A tyrosine on a loop near the start of the chain marks one edge of this binding site, beside a helix lined with leucines and isoleucines. The target is a winged helix-turn-helix domain-containing protein from Parabacteroides, possibly just one domain of it, and the binder was a 78-residue minibinder. Every structure and outcome here came from prediction, with nothing measured at the bench.

Target sequence: MLPKTKKGYDITELIFQIRKLLQQPEKQTVAMWTIDTYQVDTTKHLLICPDKKIEKLSPKEFLVLQKLYSNKKQVVTRKQLLEEIWGNDLSEESLNNIISQLRKKFTQDKCISIQTYPCIGYQLDF

Starting binder: SFDDLMAAVNSDDPADALDGLMDAVDFDAISLDGLADFAHRLRNRYMAAINGGASKSKRMKYRRYLEMMVDALERALN

The two are predicted to dock like this:
Amino acid sequence: MLPKTKKGYDITELIFQIRKLLQQPEKQTVAMWTIDTYQVDTTKHLLICPDKKIEKLSPKEFLVLQKLYSNKKQVVTRKQLLEEIWGNDLSEESLNNIISQLRKKFTQDKCISIQTYPCIGYQLDF
Amino acid sequence: SFDDLMAAVNSDDPADALDGLMDAVDFDAISLDGLADFAHRLRNRYMAAINGGASKSKRMKYRRYLEMMVDALERALN
């Protein structure tokens, strides 16, 4: 008998997922990511280019990049990005601008691309 | 109260809104349905906070709150 609530929560699964989350070291606090020849300082939100030039990521640029990086083998839907980062699904133009700005920042390495999956979302490839 | 907990977890900054409130509420007086709903929302807000680069202080607050919720949920199941 699974101890589910009236809203369908599986309590045992909820406890397990919370414990799993608490047992993970702060994986989202990895100080530096490597994206092929680029590096990202996740604390200061800096993009370090292959030529060592440093560019600052806006808050939205960092959050979108973070989501794509965390799911680099999967398409991240526009809905997920809008809801998790903007808190609504109405900011599509802002998301488009952020994707465009990120693409411009990765031009020094042709192995890096942000692929558009029409009507679905985006995927970071490298 | 439980209503205060739900308002805080749904606010713009749950870590600060819940500060102090988590210590004042008697979780053993809350239904299992209520505990689960609050804990589920709190987990989602913590995940969003770490994805958004929340400060160490804010992350530690969330972790403390979630530990309290695991304890409360386990007591409610027994």

The binder's third helix ran past that tyrosine, the target's Tyr9, while its fourth lay against the target's Ile11, Ile15, Ile18 and Leu22. Each candidate was built from and compared with the parent, meaning the best design up to that point. Changes always refer to the binder.

The first candidate was Asp19Glu+Asn51Arg+Gly52Ala+Ala76Lys. On the third helix, the backbone of Asn51 had hydrogen-bonded to the target's Gln66, and Gly52 in the following loop had grazed Leu63 and Gln66. The other two positions had no lasting contact. The modelled interaction stayed about the same, so the parent was kept. None of the new residues engaged the target, although the binder's Arg43 picked up Leu21. The lost hydrogen bond apparently mattered little in this pose.

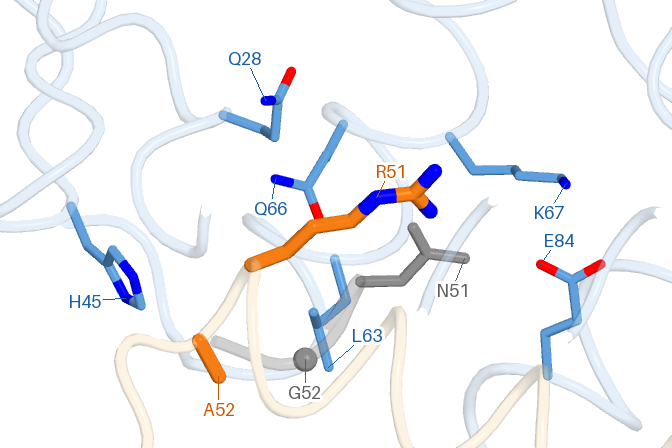
Asn51Arg and Gly52Ala near the target's Leu63 and Gln66, with old side chains in gray, new ones in orange and target residues in blue. Throughout, dashed lines are the polar contacts of just the one model drawn; the text goes by what most predictions agree on, which may be fewer bonds.

Ser11Ala altered a loop residue that had no regular contact with the target. Predicted binding was essentially unchanged. The alanine was just as uninvolved, which suggested that the serine's hydroxyl had been doing nothing for the interface.

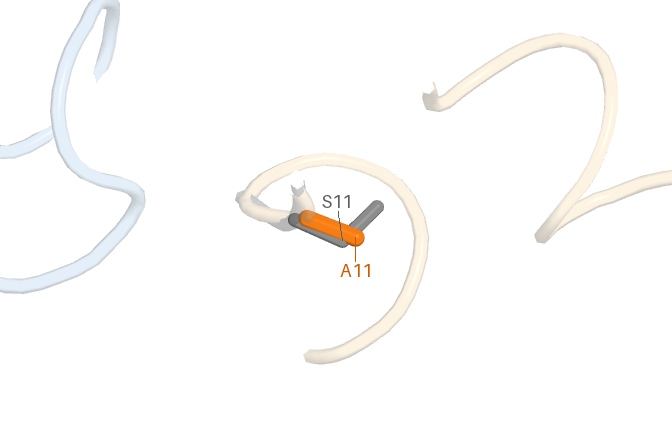
Ser11Ala, with no target residue near enough to be drawn.

Next came Ala39Ile+His40Met+Arg63Phe+Val70Met. Ala39 had brushed the target's Leu14 and Ile18, and His40 had rested on Tyr9. On the fourth helix, Arg63 had lain against Leu22 and hydrogen-bonded to its backbone, while Val70 touched Ile18 and Arg19. The modelled interaction got weaker, and the candidate was dropped. It could not be placed on the target with confidence. Larger side chains at 39 and 70 may have crowded the helices apart, but no single change could be blamed.

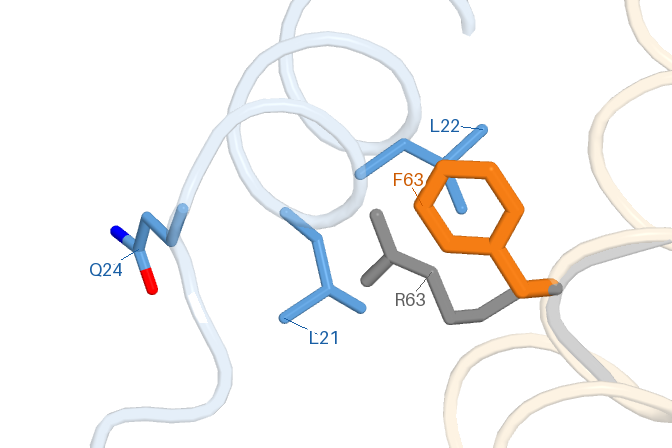
Arg63Phe beside the target's Leu21, Leu22 and Gln24.

Asn44Ile put a hydrophobic side chain on the third helix, where the asparagine had found no consistent partner. The modelled interaction held level, and the parent stayed. Ile44 found no partner either, presumably being out of reach in this pose. Elsewhere, the binder's Arg43 met the target's Leu21 and its Leu73 met Ile11, to no evident benefit.

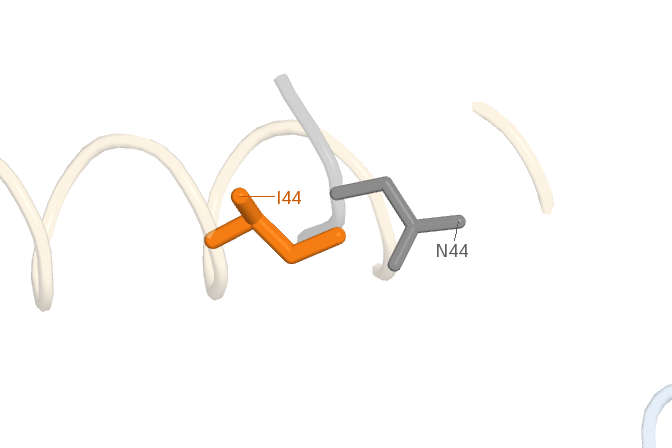
Asn44Ile, with no target residue within drawing range.

With Arg41Gln, the third helix gave up a positive charge that had sat close to the target's positive Lys7. This made no real difference to the computed interaction. The glutamine stayed clear of the target. Removing a like charge can help, but two flexible side chains in water may have repelled each other only weakly.

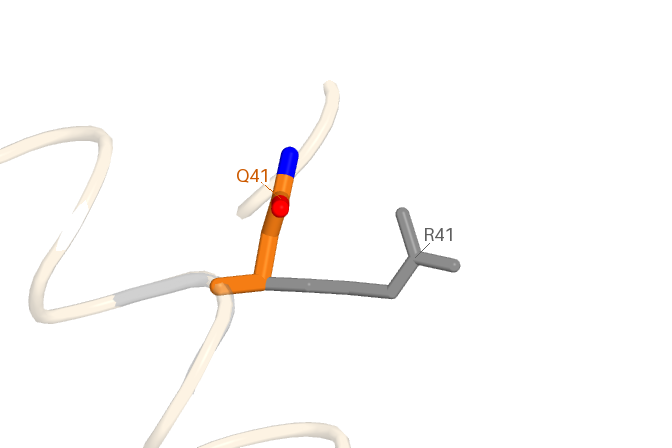
Arg41Gln, with no target residue close enough to show.

Leu32Met+Asn51Arg+Met60Ala+Leu73Met touched both interface helices. Leu32 had leaned on the target's Ile11 and Leu73 on Ile15, Asn51 had made its backbone bond to Gln66, and Met60 had only skimmed Glu26. The modelled interaction came out about even, and nothing was carried forward. Met32 kept Ile11, Met73 spread over Ile11, Leu14 and Ile15, and the binder's Glu74 also reached Ile15. Arg51 and Ala60 made no lasting contact. Methionine seemed an acceptable substitute for leucine on this greasy surface, though the wider contact brought no net gain.

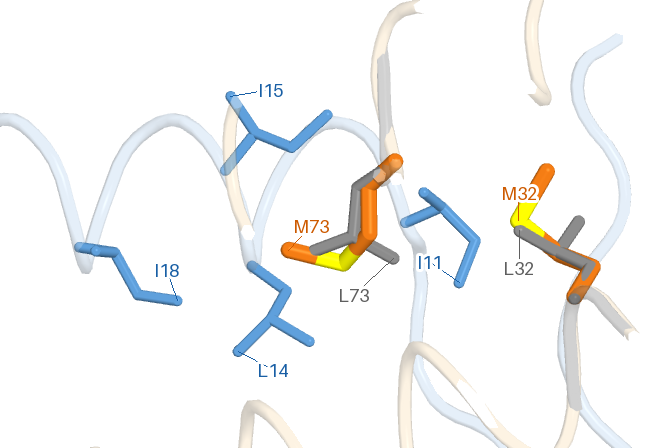
Leu73Met and Leu32Met with the target's Ile11, Leu14, Ile15 and Ile18.

His40Ile replaced the ring that lay on the target's Tyr9 with a branched hydrocarbon. Predicted binding hardly moved, leaving the parent in place. Ile40 kept Tyr9 and added Leu14, while the binder's Leu73 reached Ile11. The isoleucine fitted these nonpolar neighbours, but perhaps buried too little extra surface in this pose to matter.

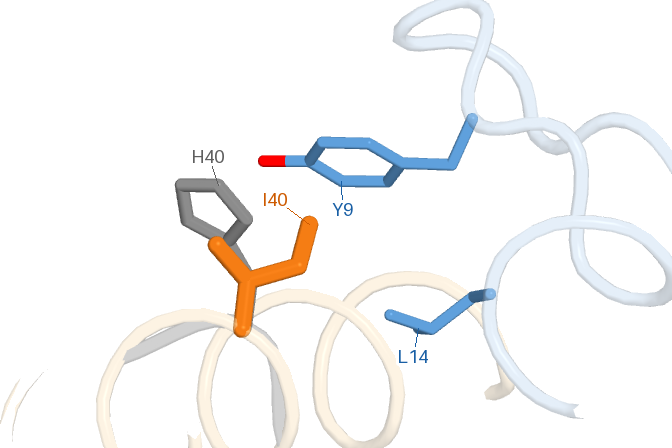
His40Ile next to the target's Tyr9 and Leu14.

Arg43Gln shortened and neutralized a third-helix residue that had hydrogen-bonded to the target's Gln17 and pressed against Ile18. The modelled interaction was neither stronger nor weaker. Gln43 kept Ile18 but lost the hydrogen bond, and the binder's Asn44 came up against Glu84. In this arrangement, the bond to Gln17 looked dispensable.

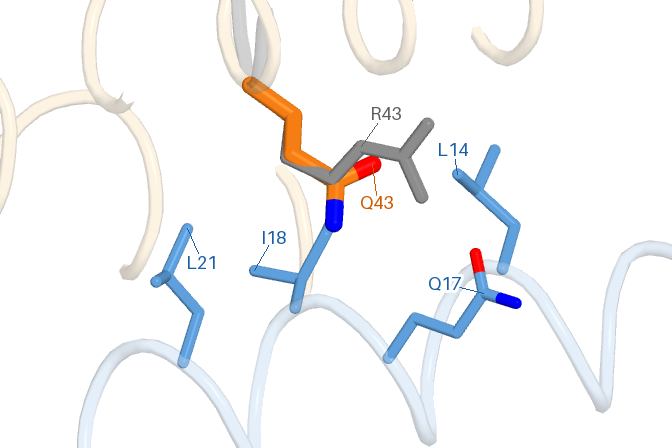
Arg43Gln among the target's Leu14, Gln17, Ile18 and Leu21.

Asp37Tyr changed a well-connected residue on the same helix. The aspartate had formed a salt bridge with the target's Lys7, and had both touched and hydrogen-bonded to Tyr9. The computed interaction remained much as before. The new tyrosine held none of those contacts, so they had probably been worth little, as often happens when polar groups can pair just as well with water.

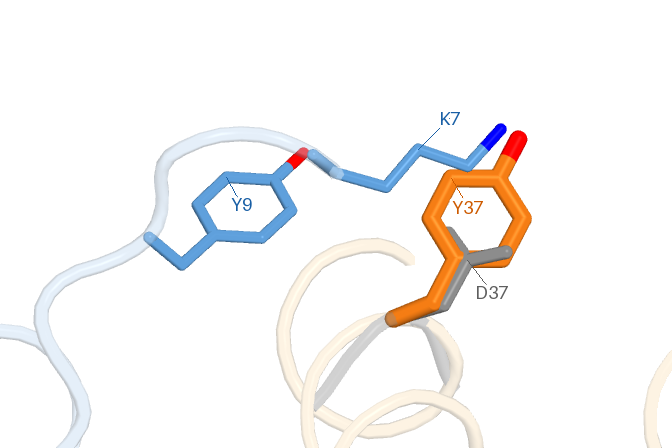
Asp37Tyr near the target's Lys7 and Tyr9.

In Ala36Pro+Ala39Gly+His40Gln+Leu73Pro, all four positions were helical. Ala36 and His40 had contacted the target's Tyr9, Ala39 had lightly touched Leu14 and Ile18, and Leu73 had sat on Ile15. Here the modelled interaction got weaker, and the parent was retained. No reliable pose emerged. Proline lacks the backbone hydrogen a helix needs, and glycine makes helices less stable, so damage to both interface helices was a plausible cause.

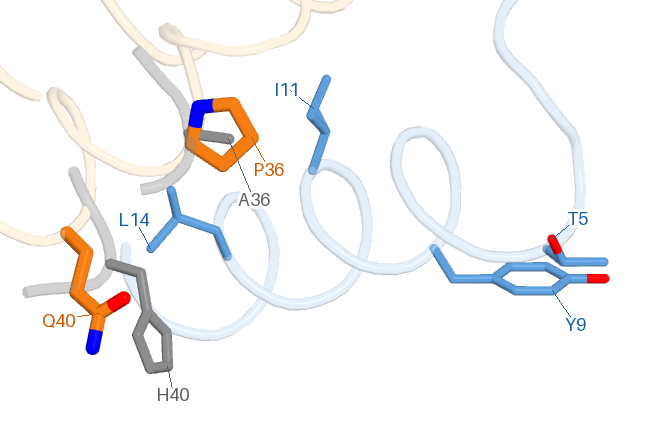
Ala36Pro and His40Gln with the target's Thr5, Tyr9, Ile11 and Leu14.

Asp37Ser+Arg41Gln+Asn44Ile+Ala54Val followed. Asp37 had held the target's Lys7 and Tyr9, Arg41 had been near Lys7, and neither Asn44 nor the loop residue Ala54 had any steady partner. The modelled interaction got much stronger, and this candidate became the parent.

The binder had shifted on the target. Ile44 now lay against Lys60, whose long hydrocarbon stem can pair with a nonpolar side chain. The binder's Arg43 hydrogen-bonded to the backbone of the target's Ile85 and Trp86, and its Asp33 bonded to Thr5. Ser37 only grazed Tyr9, while Gln41 and Val54 were free of the target. Arg41Gln and Asn44Ile had each been neutral alone, and the other two changes had not been isolated, so the credit went to the set. One reading was that releasing Lys7 let the helix settle where Ile44 and Arg43 became useful.

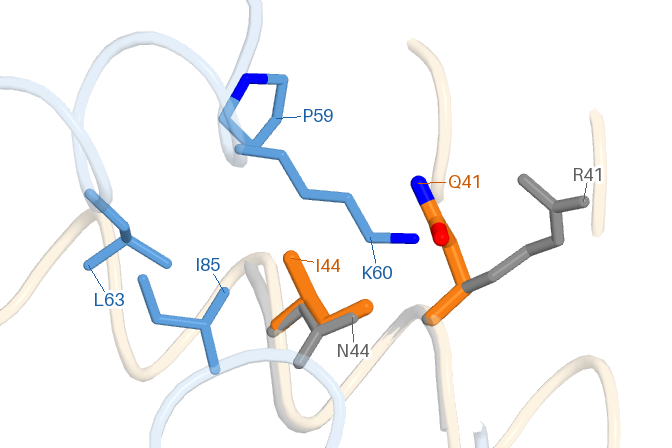
Asn44Ile and Arg41Gln with the target's Pro59, Lys60, Leu63 and Ile85.

Gly52Tyr placed a large ring in the loop after the third helix, where the glycine's backbone now hydrogen-bonded to the target's Thr29. The modelled interaction became much weaker, and the change was discarded. Tyr52 made hydrogen bonds to the target's His45 and nestled against it, Pro59, Phe62 and Leu63. The binder's Gln41 also met Gly87. However, the Thr29 bond was gone, Arg43 lost both bonds to the target's backbone, and Ile44 traded Lys60 for Glu84. Alanine had been tolerated here in the earlier pose, but the much bigger ring probably levered the helix out of its new seat.

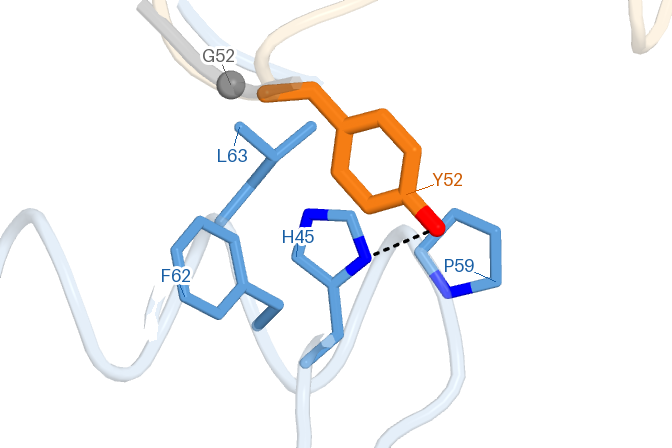
Gly52Tyr with the target's His45, Pro59, Phe62 and Leu63.

His40Ile was then tried on the shifted parent, in which the histidine still rested on the target's Tyr9. The modelled interaction got stronger, making this the new parent. Ile40 touched Tyr9 and Leu14 as in the earlier attempt, but also reached Asn88 and Asp89 on another target loop. The binder's Asp33 moved its backbone-directed hydrogen bond from Lys6 to Lys7, and Arg43 slipped off Gln17. The shift had apparently brought position 40 between two parts of the target, where isoleucine could fill the gap. That would explain why the same change had been neutral before.

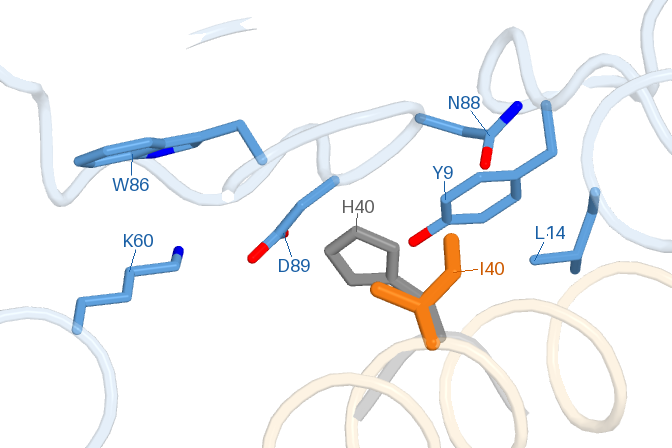
His40Ile with the target's Tyr9, Leu14, Asn88 and Asp89.

Ala48Arg lengthened a third-helix residue that had been tucked against the target's Pro59 and Leu63, with its backbone hydrogen-bonded to the target's His45. The predicted interaction weakened sharply, so the alanine stayed. Arg48 kept only Leu63. Once again the binder's Arg43 lost Ile85 and Trp86, and Ile44 lost Lys60. New contacts elsewhere, including a hydrogen bond from Asn51 to the target's Gln66, did not compensate. This snug, nonpolar spot seemed to have no room for a long charged side chain.

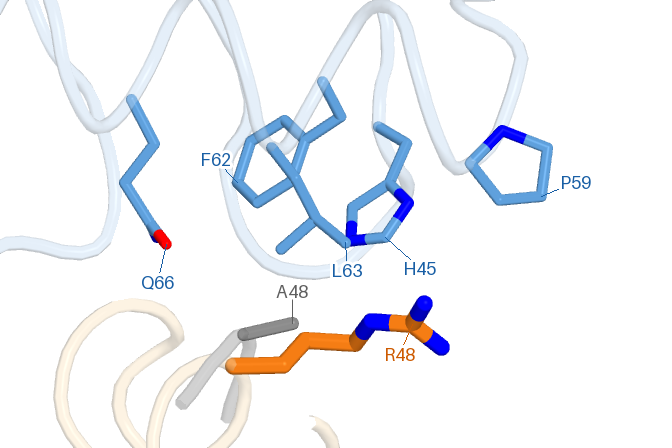
Ala48Arg beside the target's His45, Pro59, Phe62 and Leu63.

Asn51Leu+Leu66Ile+Val70Leu+Glu74Met made the binding face more hydrophobic. Asn51 had hydrogen-bonded to the target's Lys27 and touched Leu63 and Gln66. On the fourth helix, Leu66 had covered Ile18 and Leu22, Val70 had met Ile18, and Glu74 had formed a salt bridge with Arg19. The result was a weaker modelled interaction, and the parent stood. Leu51 kept only Gln66 and Ile66 only Leu22. Leu70 spread across Ile15, Ile18 and Arg19, and Met74 settled on Ile15. The binder's Arg43 swapped the backbone of Trp86 for that of Glu84. The added nonpolar contact may not have repaid the lost polar pairings, though the individual effects could not be separated.

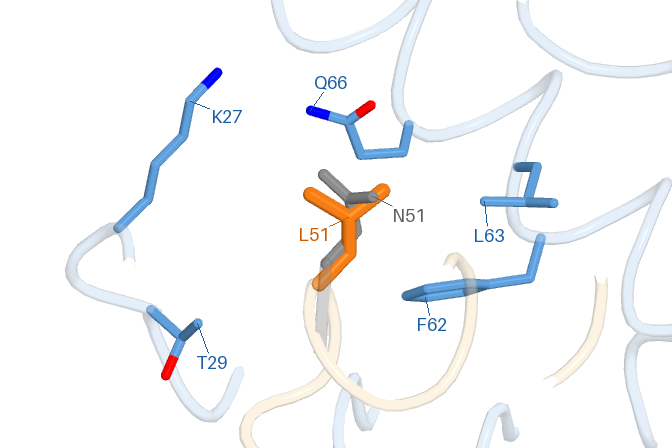
Asn51Leu with the target's Lys27, Thr29, Leu63 and Gln66.

Arg63Lys kept the positive charge on a fourth-helix residue that had lain along the target's Leu22 and hydrogen-bonded to its backbone. Little changed in the modelled interaction, and the arginine was retained. Lys63 still touched Leu22 without making the bond, which suggested that a long side chain with a charged tip was enough.

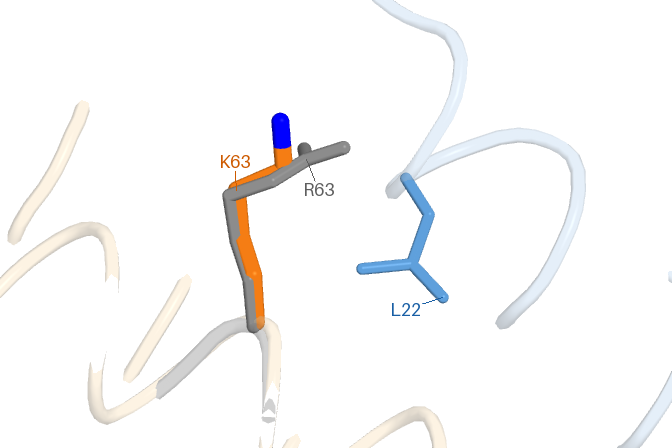
Arg63Lys against the target's Leu22.

Tyr46Trp+Asn51Arg+Arg59Glu+Arg63Leu involved both helices. Tyr46 had contacted the target's Leu21, and Asn51 had engaged Lys27, Leu63 and Gln66. Arg59 had made a salt bridge with Glu26, and Arg63 had held Leu22. The modelled interaction got far weaker, and the candidate was set aside. The prediction offered no trustworthy pose to inspect. Glu59 would have faced a like charge in Glu26, and Arg51, tolerated in the earlier pose, might now have clashed with Lys27, but either explanation was conjecture.

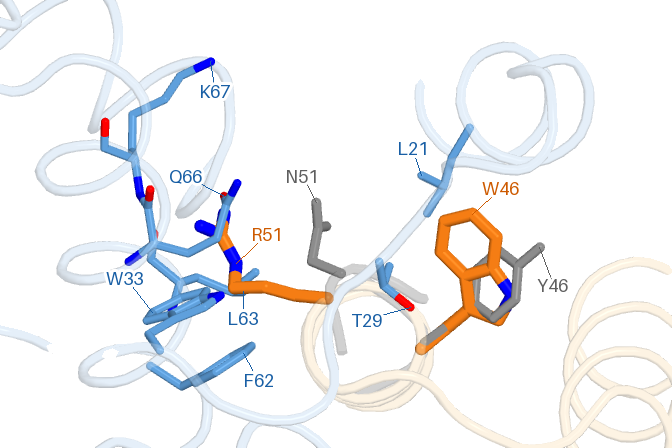
Asn51Arg and Tyr46Trp with the target's Leu21, Thr29, Leu63 and Gln66.

The best design overall was the starting binder with Asp37Ser+His40Ile+Arg41Gln+Asn44Ile+Ala54Val. Its modelled interaction was much stronger than at the start, and its interface was predicted with confidence.

Final binder: SFDDLMAAVNSDDPADALDGLMDAVDFDAISLDGLASFAIQLRIRYMAAINGGVSKSKRMKYRRYLEMMVDALERALN

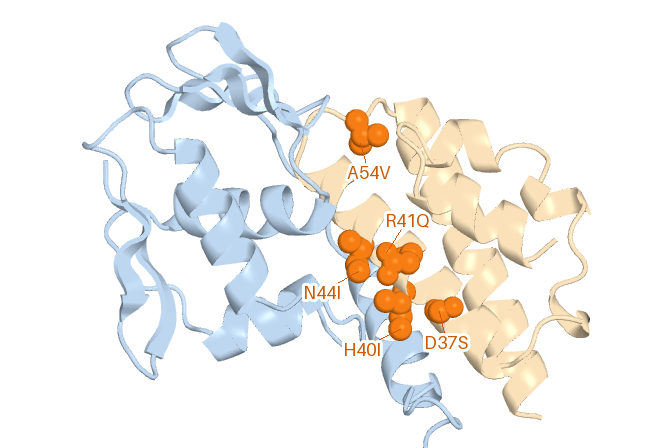
The whole final complex, with the target in pale blue, the binder in pale orange and side chains that differ from the start as orange spheres.

The predictions favored a binder that covered the target's hydrophobic helix, from Ile11 to Leu22, with nonpolar side chains: the binder's Leu32, Tyr46, Met47, Leu66, Val70, Leu73 and Leu77. They also favored a third helix seated to reach the target's surface around Lys60 and Ile85. In that pose, isoleucine at binder position 40 spanned the target's Tyr9, Leu14, Asn88 and Asp89, isoleucine at 44 met Lys60 and Asp89, and Arg43 bonded to the backbone of Ile85 and Trp86. Small residues at 48 and 52 appeared to allow this close approach.

At the rim, the favored design paired the binder's Asp12, Asn51, Arg59 and Glu74 with the target's Lys56, Lys27, Glu26 and Arg19, respectively, although none of those pairs was tested alone. Position 63 accepted arginine or lysine. The predictions argued against bulk at 48 or 52 and, less specifically, against sets of changes that put prolines in the interface helices or stripped polar partners from the rim. Extra contacts at one residue were no advantage when they came at the cost of the helix's overall fit.